# Side-chain replacements in a minibinder against a DUF4265 protein

The target is a DUF4265 domain-containing protein from Cellulomonas, or possibly one domain of it. Its site comprises two helical stretches and nearby loops, where methionines and alanines form a nonpolar surface flanked by charged residues.

Target sequence: MAMFLHVFARSGAALDVDAVAEAAEMAWTGDDPLELDHETDGDQVLRISVPGAGRPITVLVASAEMVKDMVDEVLEEHDQAPEKVVEQIRATKQVVSFEVFPERLDDDGWEVVDAMEMSVARALDGLVVTDDGIYDAHLKQLAP

Starting binder, 64 residues: MSPESEIYRERFRRLKAIDDAEEARRLLEQLLAFLRSAGDERMDFFAEFVERWFAERFPGAVRQ

Modelled complex:
Amino acid sequence: MAMFLHVFARSGAALDVDAVAEAAEMAWTGDDPLELDHETDGDQVLRISVPGAGRPITVLVASAEMVKDMVDEVLEEHDQAPEKVVEQIRATKQVVSFEVFPERLDDDGWEVVDAMEMSVARALDGLVVTDDGIYDAHLKQLAP
Amino acid sequence: MSPESEIYRERFRRLKAIDDAEEARRLLEQLLAFLRSAGDERMDFFAEFVERWFAERFPGAVRQ
């Protein structure tokens, strides 16, 4: 079953897909290389195949029209978030999402996901949002 | 991938293979020095990532 992790970014700058791919490759220390697939059909979608995982990690950029709804949902689901976190989420200009299959990833595979999330959050002034909480660009938890 | 990036990956791989926290710390410090000497934003990012990785792997050692 897929899980989605999101970077809610205050920067409207275009995502540097090559930088995300580089973060993945730098974090990956397995013997076999990652396989990278750049989709260029108007969505800035990167697909990363981790050796042995059987399912890819997919990078998605949400359409601008979805951002408000995604912000509203996050704030409803994370209703214990501190006001500073709420204010930053409300200031979101774009959302970058990672589709992962968590039962297919070992520790090395999760390090790839972590590196990509941190890279995007650092580059675009973002917070990482999962079902379990809201995290800063260092993956330190700020809210449940 | 740049030559610096390939050196980083090989050193990080070696670091991950070390079980002893003090030996791992020594290699961590060498890797961080290499990354920070490049004067490159991307290498600074990887220094931060590796530090976070080390703190998770050796949580007792992070308090320094």

The binder meets this site mainly through helices 1 and 3. Helix 1 lies along target M26 and T29, while helix 3 spans both helical stretches, including the face from target E111 to R122. All structures and changes in binding described here are computed predictions, with no measurement to confirm them. Each step alters the baseline, meaning the best design so far.

Step 1. In comparison to the baseline, the binder carrying E to D at position 41 shows essentially no change in predicted affinity. In helix 3, E41 only grazes target R122, whereas D41 forms a salt bridge with it. An ion pair at the rim may be worth little because water competes for both charges. E41 stays.

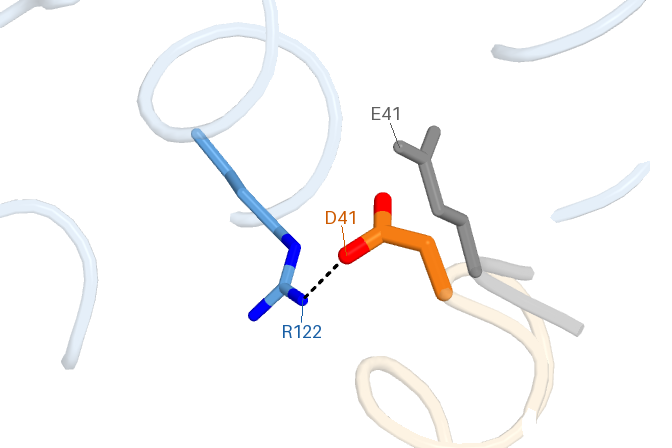
E to D at binder position 41 beside target R122, with the old side chain gray, the new one orange and the target residue blue. Only one of the repeated predictions is pictured each time, with dashes for its possible hydrogen bonds; the text goes by what most predictions agree on, which may be fewer bonds.

Step 2. With R to Y at position 13 and F to E at position 45, predicted binding weakens sharply. In the baseline, R13 of helix 1 hydrogen-bonds to the backbone of target T29, and F45 of helix 3 rests against target M118, S119 and R122. The variant cannot be placed reliably on the target. Burying a carboxylate in place of a phenyl ring is a plausible cost, but the two effects cannot be separated. Neither replacement is kept.

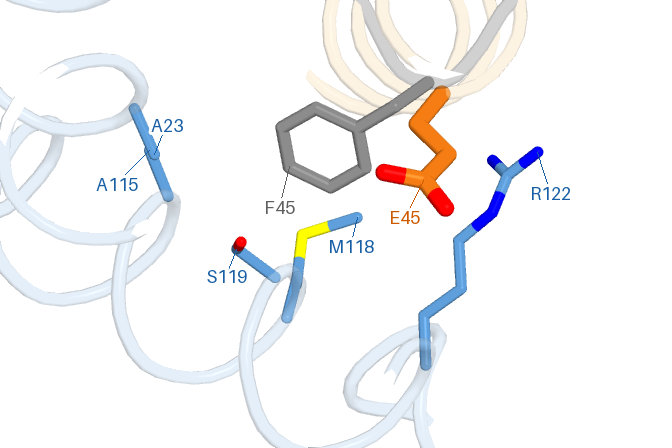
F to E at position 45, overlaid on the earlier design's pose, with target A23, A115, M118, S119 and R122.

Step 3. The predicted affinity conferred by S to Q at position 5 roughly equals that of the baseline. S5 in helix 1 touches target M26, while the longer glutamine instead hydrogen-bonds to target E22. The exchange appears to be an even one, and S5 remains.

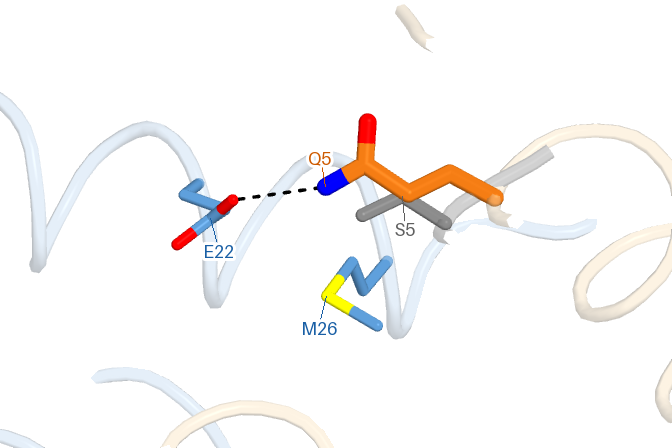
S to Q at position 5, with target E22 and M26.

Step 4. Swapped into the baseline, S to P at position 5 and R to M at position 9 impair modelled binding. P5 has no lasting contact with the target. M9 still lies against target M26 but lacks the arginine's hydrogen bond to the backbone of target W28, and contact with target A23 passes from binder F46 to F45. The missing bond could be responsible, as could proline's tendency to disturb a helix. The pair is dropped.

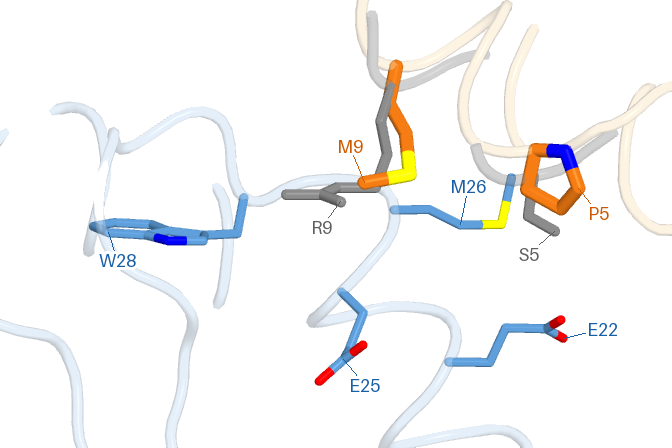
S to P at position 5 and R to M at position 9, with target E22, E25, M26 and W28.

Step 5. Relative to the baseline, the binder carrying F to S at position 12 and R to Y at position 42 shows a loss of predicted affinity. Serine scarcely reaches target T29, which the F12 ring covers. Tyrosine lies against target E22 and M26 but gives up the salt bridge to E22, and binder K16 loses its bridge to target D108. Poorer packing and weaker charge pairing may both contribute. The baseline stands.

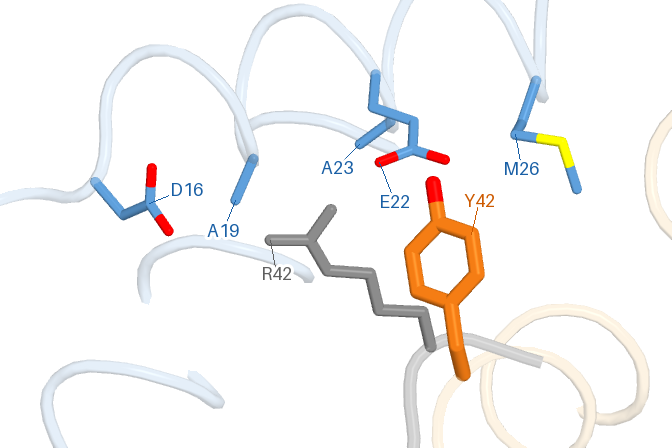
R to Y at position 42, with target A19, E22, A23 and M26.

Step 6. With Y to F at position 8 and E to D at position 48, predicted binding improves. F8 in helix 1 keeps the ring contact with target M26. D48 in helix 3 keeps the salt bridge to target R122 and still touches target H138, though without the hydrogen bond. The contacts do not explain the gain, and neither replacement can be credited alone. Both enter the baseline.

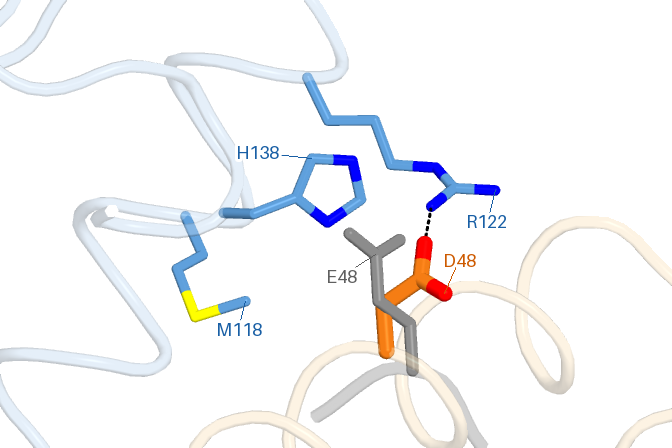
E to D at position 48, with target M118, R122 and H138.

Step 7. The computed affinity conferred by R to K at position 13 is about level with that of the baseline. Both side chains lie against target T29, and lysine adds a salt bridge to target D31. Either long, positive residue seems to suit this loop, with no clear benefit from the added pairing. R13 is retained.

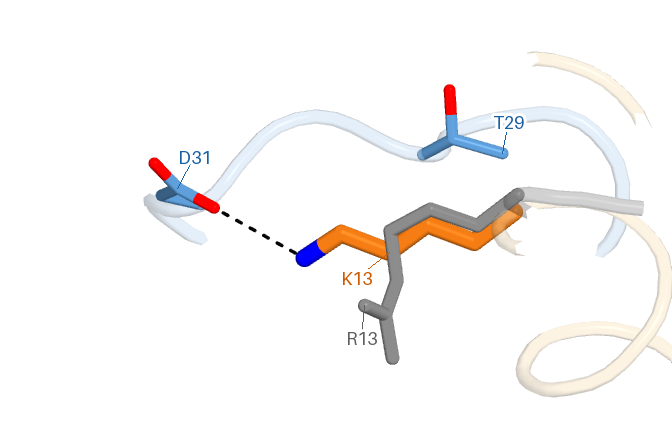
R to K at position 13, with target T29 and D31.

Step 8. Introduced into the baseline, R to T at position 42 and F to V at position 46 impair predicted binding. Threonine loses the salt bridge to target E22 and hardly reaches that residue, while valine keeps target M26 but loses A23. Both are short, branched residues with modest helix propensity, so reduced reach or a less stable helix 3 could account for the decline. Neither is adopted.

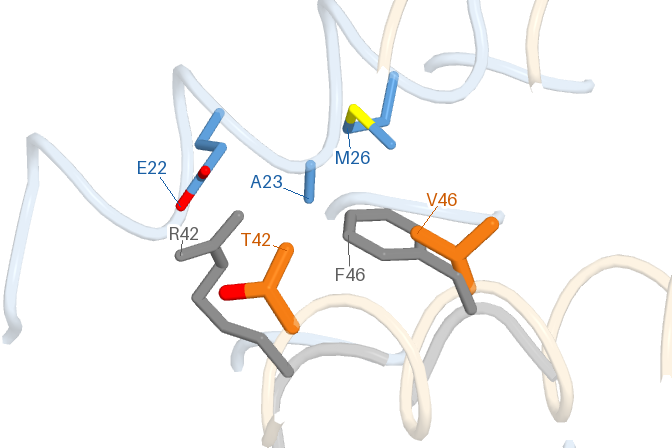
R to T at position 42 and F to V at position 46, with target E22, A23 and M26.

Step 9. Compared with the baseline, the binder carrying K to Q at position 16 shows a large loss of predicted affinity. Glutamine preserves the hydrogen bond and packing with target T29 but cannot form the lysine's salt bridges to target D108 and E111. New contacts elsewhere, including binder R9 to the target G30 backbone and binder R52 to target E111, do not compensate. This points to a need for positive charge at this spot on helix 1, and K16 stays.

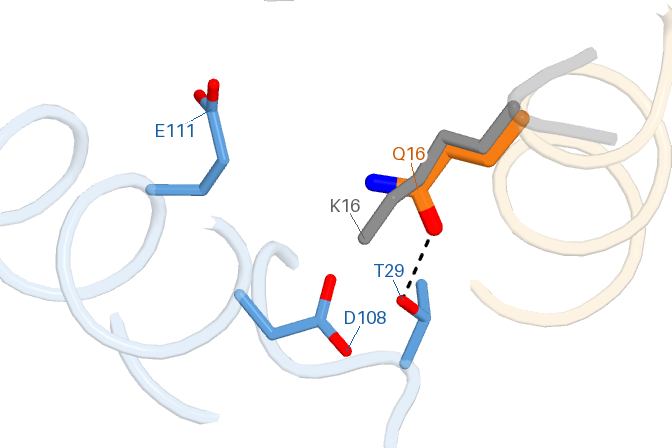
K to Q at position 16, with target T29, D108 and E111.

Step 10. With F to I at position 12 and R to N at position 13, modelled binding weakens greatly. In the baseline, F12 covers target A27 and T29, and R13 also leans on T29. No dependable bound arrangement emerges for the variant, so its contacts are unknown. Shortening both neighbors may leave helix 1 with too little hold on the target loop. Both replacements are discarded.

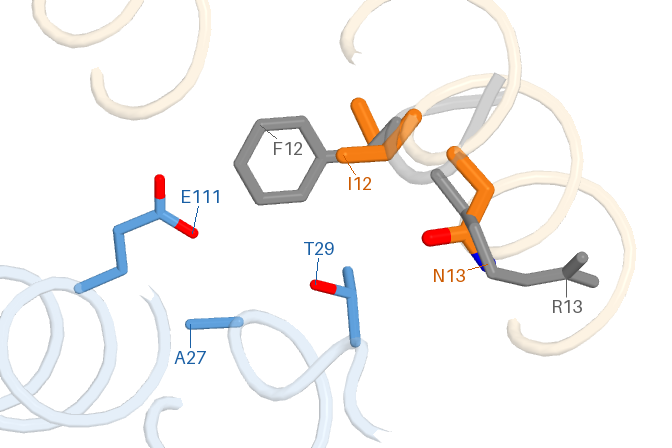
F to I at position 12 and R to N at position 13, with target A27, T29 and E111.

Step 11. The predicted affinity conferred by F to G at position 12 and R to K at position 13 falls far below that of the baseline. Again the binder's placement is uncertain. Because K13 alone is tolerated in step 7, glycine is the likely cause: it removes the ring that covers target A27 and T29, and it may loosen the helix. The baseline is unchanged.

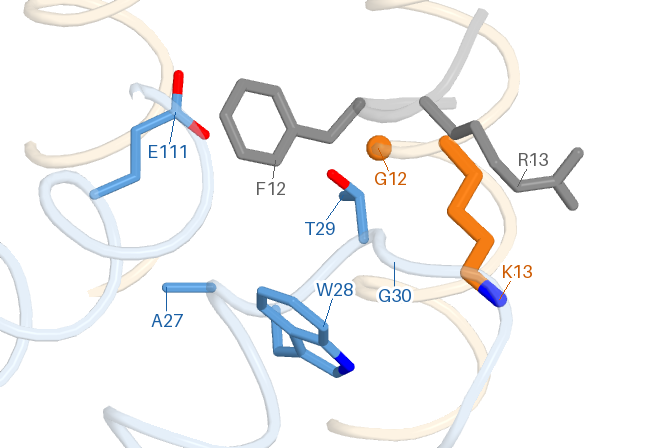
F to G at position 12 and R to K at position 13, with target A27, W28, T29, G30 and E111.

Step 12. Placed in the baseline, D to M at position 44 and F to L at position 49 severely impair predicted binding. Position 44 only brushes target R122 with either side chain. F49 reaches target A27, E111, A115 and M118 from helix 3, whereas leucine retains just the alanines. Binder F46 also shifts from target A23 to E22, and binder D48 leaves target H138. An underfilled center at position 49 is the likelier explanation, although that replacement is not tested alone. Neither is kept.

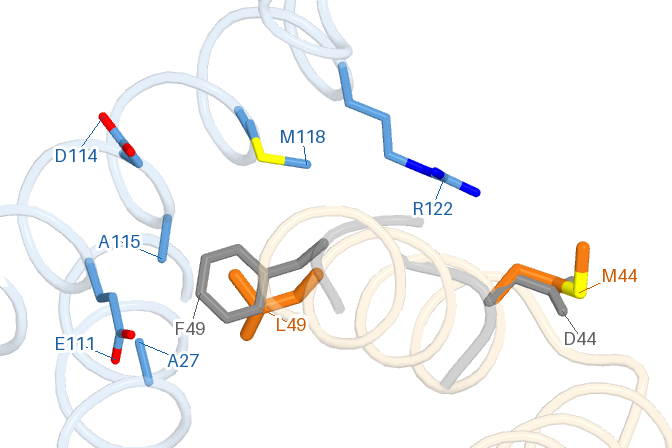
D to M at position 44 and F to L at position 49, with target A27, E111, A115, M118 and R122.

Step 13. Against the baseline, the binder carrying R to H at position 52 shows a gain in predicted affinity. This helix 3 position trades a salt bridge to target D114 for a hydrogen bond and stays in contact with target M118 and L139. A compact, largely uncharged ring may fit these nonpolar neighbors better while still offering the aspartate a partner. H52 joins the baseline.

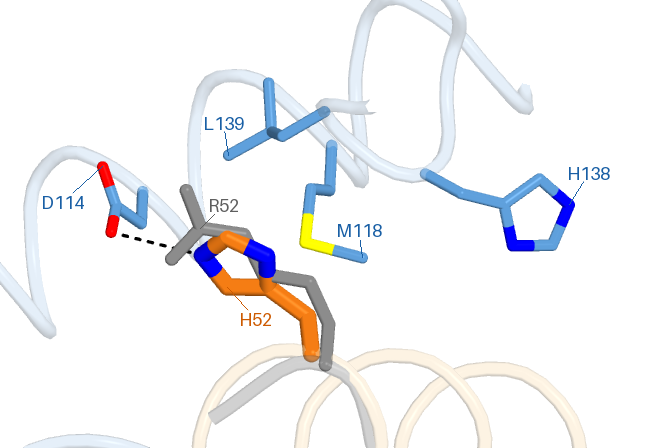
R to H at position 52, with target D114, M118, H138 and L139.

Step 14. With K to R at position 16, computed binding weakens. Arginine maintains the contacts with target T29 and the salt bridge to target D108. However, the bridge to target E111 disappears, as does the hydrogen bond from binder W53 to that glutamate. Charge alone appears insufficient, and lysine's smaller head group may sit better between the two acids. K16 remains.

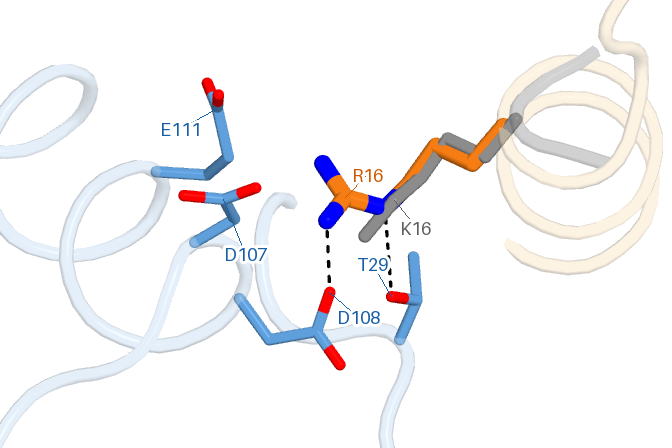
K to R at position 16, with target T29, D107, D108 and E111.

Step 15. The expected affinity conferred by F to W at position 45 approximately matches that of the baseline. Tryptophan keeps target A23, A115, S119 and R122, and exchanges M118 for M26. Binder M1 and S5 gain contact with target E22, while binder R42 loses its packing there. The surface seems to accept a larger aromatic ring without rewarding it, and F45 stays.

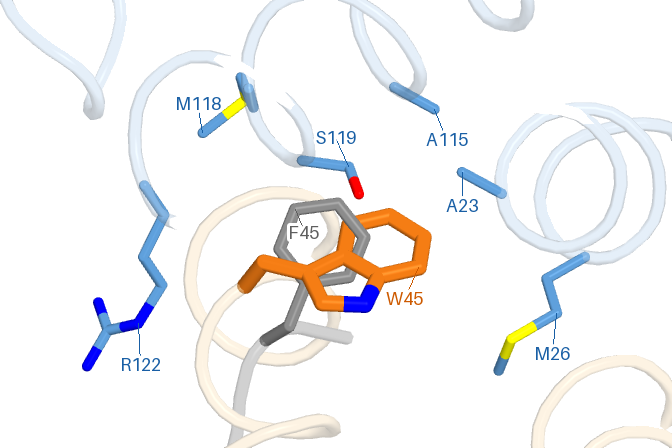
F to W at position 45, with target A23, M26, A115, M118, S119 and R122.

Step 16. Swapped into the baseline, F to K at position 46 boosts predicted binding. Lysine lies against target M26, presumably through its hydrocarbon stem, and gives up target A23. At the binder's N terminus, M1 gains target E25 and S2 hydrogen-bonds to target E22, while S5 leaves target M26 and R9 loses hydrogen bonds to the target backbone. The gain may reflect this rearrangement or a positive charge near an acidic patch, although K46 shows no salt bridge. K46 is carried forward.

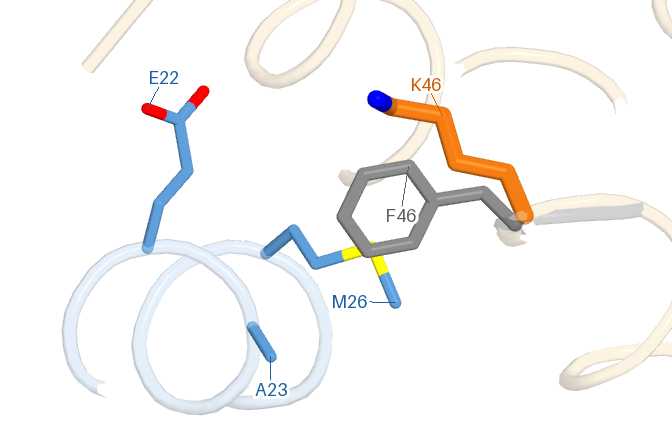
F to K at position 46, with target E22, A23 and M26.

Step 17. In comparison to the baseline, the binder carrying F to A at position 45 shows a steep loss of predicted affinity. F45 spans target A23, M26, M118, S119 and R122, and the alanine variant has no trustworthy bound model. A methyl group probably cannot fill the space that phenylalanine or tryptophan occupies across the two target helices. F45 is retained.

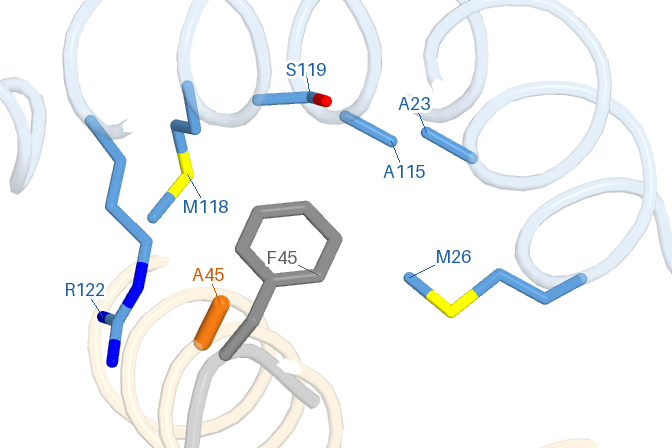
F to A at position 45, overlaid on the earlier design's pose, with target A23, M26, A115, M118, S119 and R122.

Step 18. With E to D at position 41, now in the updated baseline, predicted binding holds about steady. As in step 1, a glancing contact with target R122 becomes a salt bridge. Binder D48 already pairs with that arginine, which may limit the value of another acid. E41 stays.

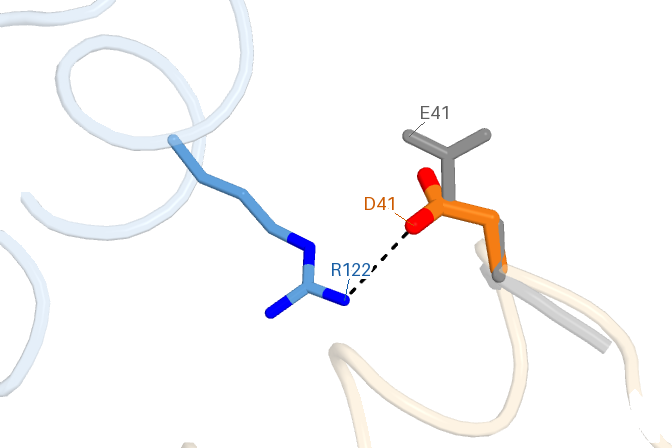
E to D at position 41, with target R122.

The best design overall is the baseline set in step 16. It carries Y to F at position 8, F to K at position 46, E to D at position 48 and R to H at position 52. It is predicted to bind far better than the starting binder, and its interface is modelled with confidence.

Final sequence: MSPESEIFRERFRRLKAIDDAEEARRLLEQLLAFLRSAGDERMDFKADFVEHWFAERFPGAVRQ

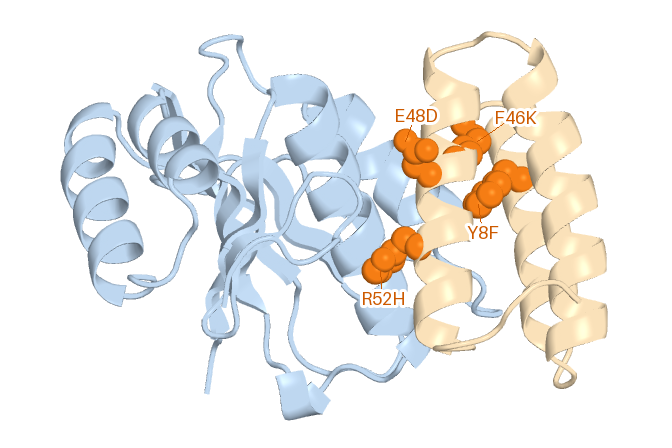
The final complex, with the target pale blue, the binder pale orange and the side chains that differ from the start as orange spheres.

For this target, the predictions favor an aromatic core at binder positions 12, 45 and 49. Position 45 accepts F or W across the two target helices. F12 over target A27 and T29, and F49 over target A27, A115 and M118, also appear important, though that evidence comes from paired replacements. Position 16 favors lysine, which pairs with both target D108 and E111, over glutamine or arginine.

Around this core, the predictions favor histidine at position 52 beside target D114, lysine at position 46 against target M26, and F8 together with D48. Position 13 takes R or K. They argue against shrinking the core aromatics or removing the charge at position 16 and, less directly, against an acid at position 45 or proline and glycine at the tested helix 1 sites. Added polar contacts at the rim, from positions 5, 13 or 41, bring no clear predicted gain by themselves.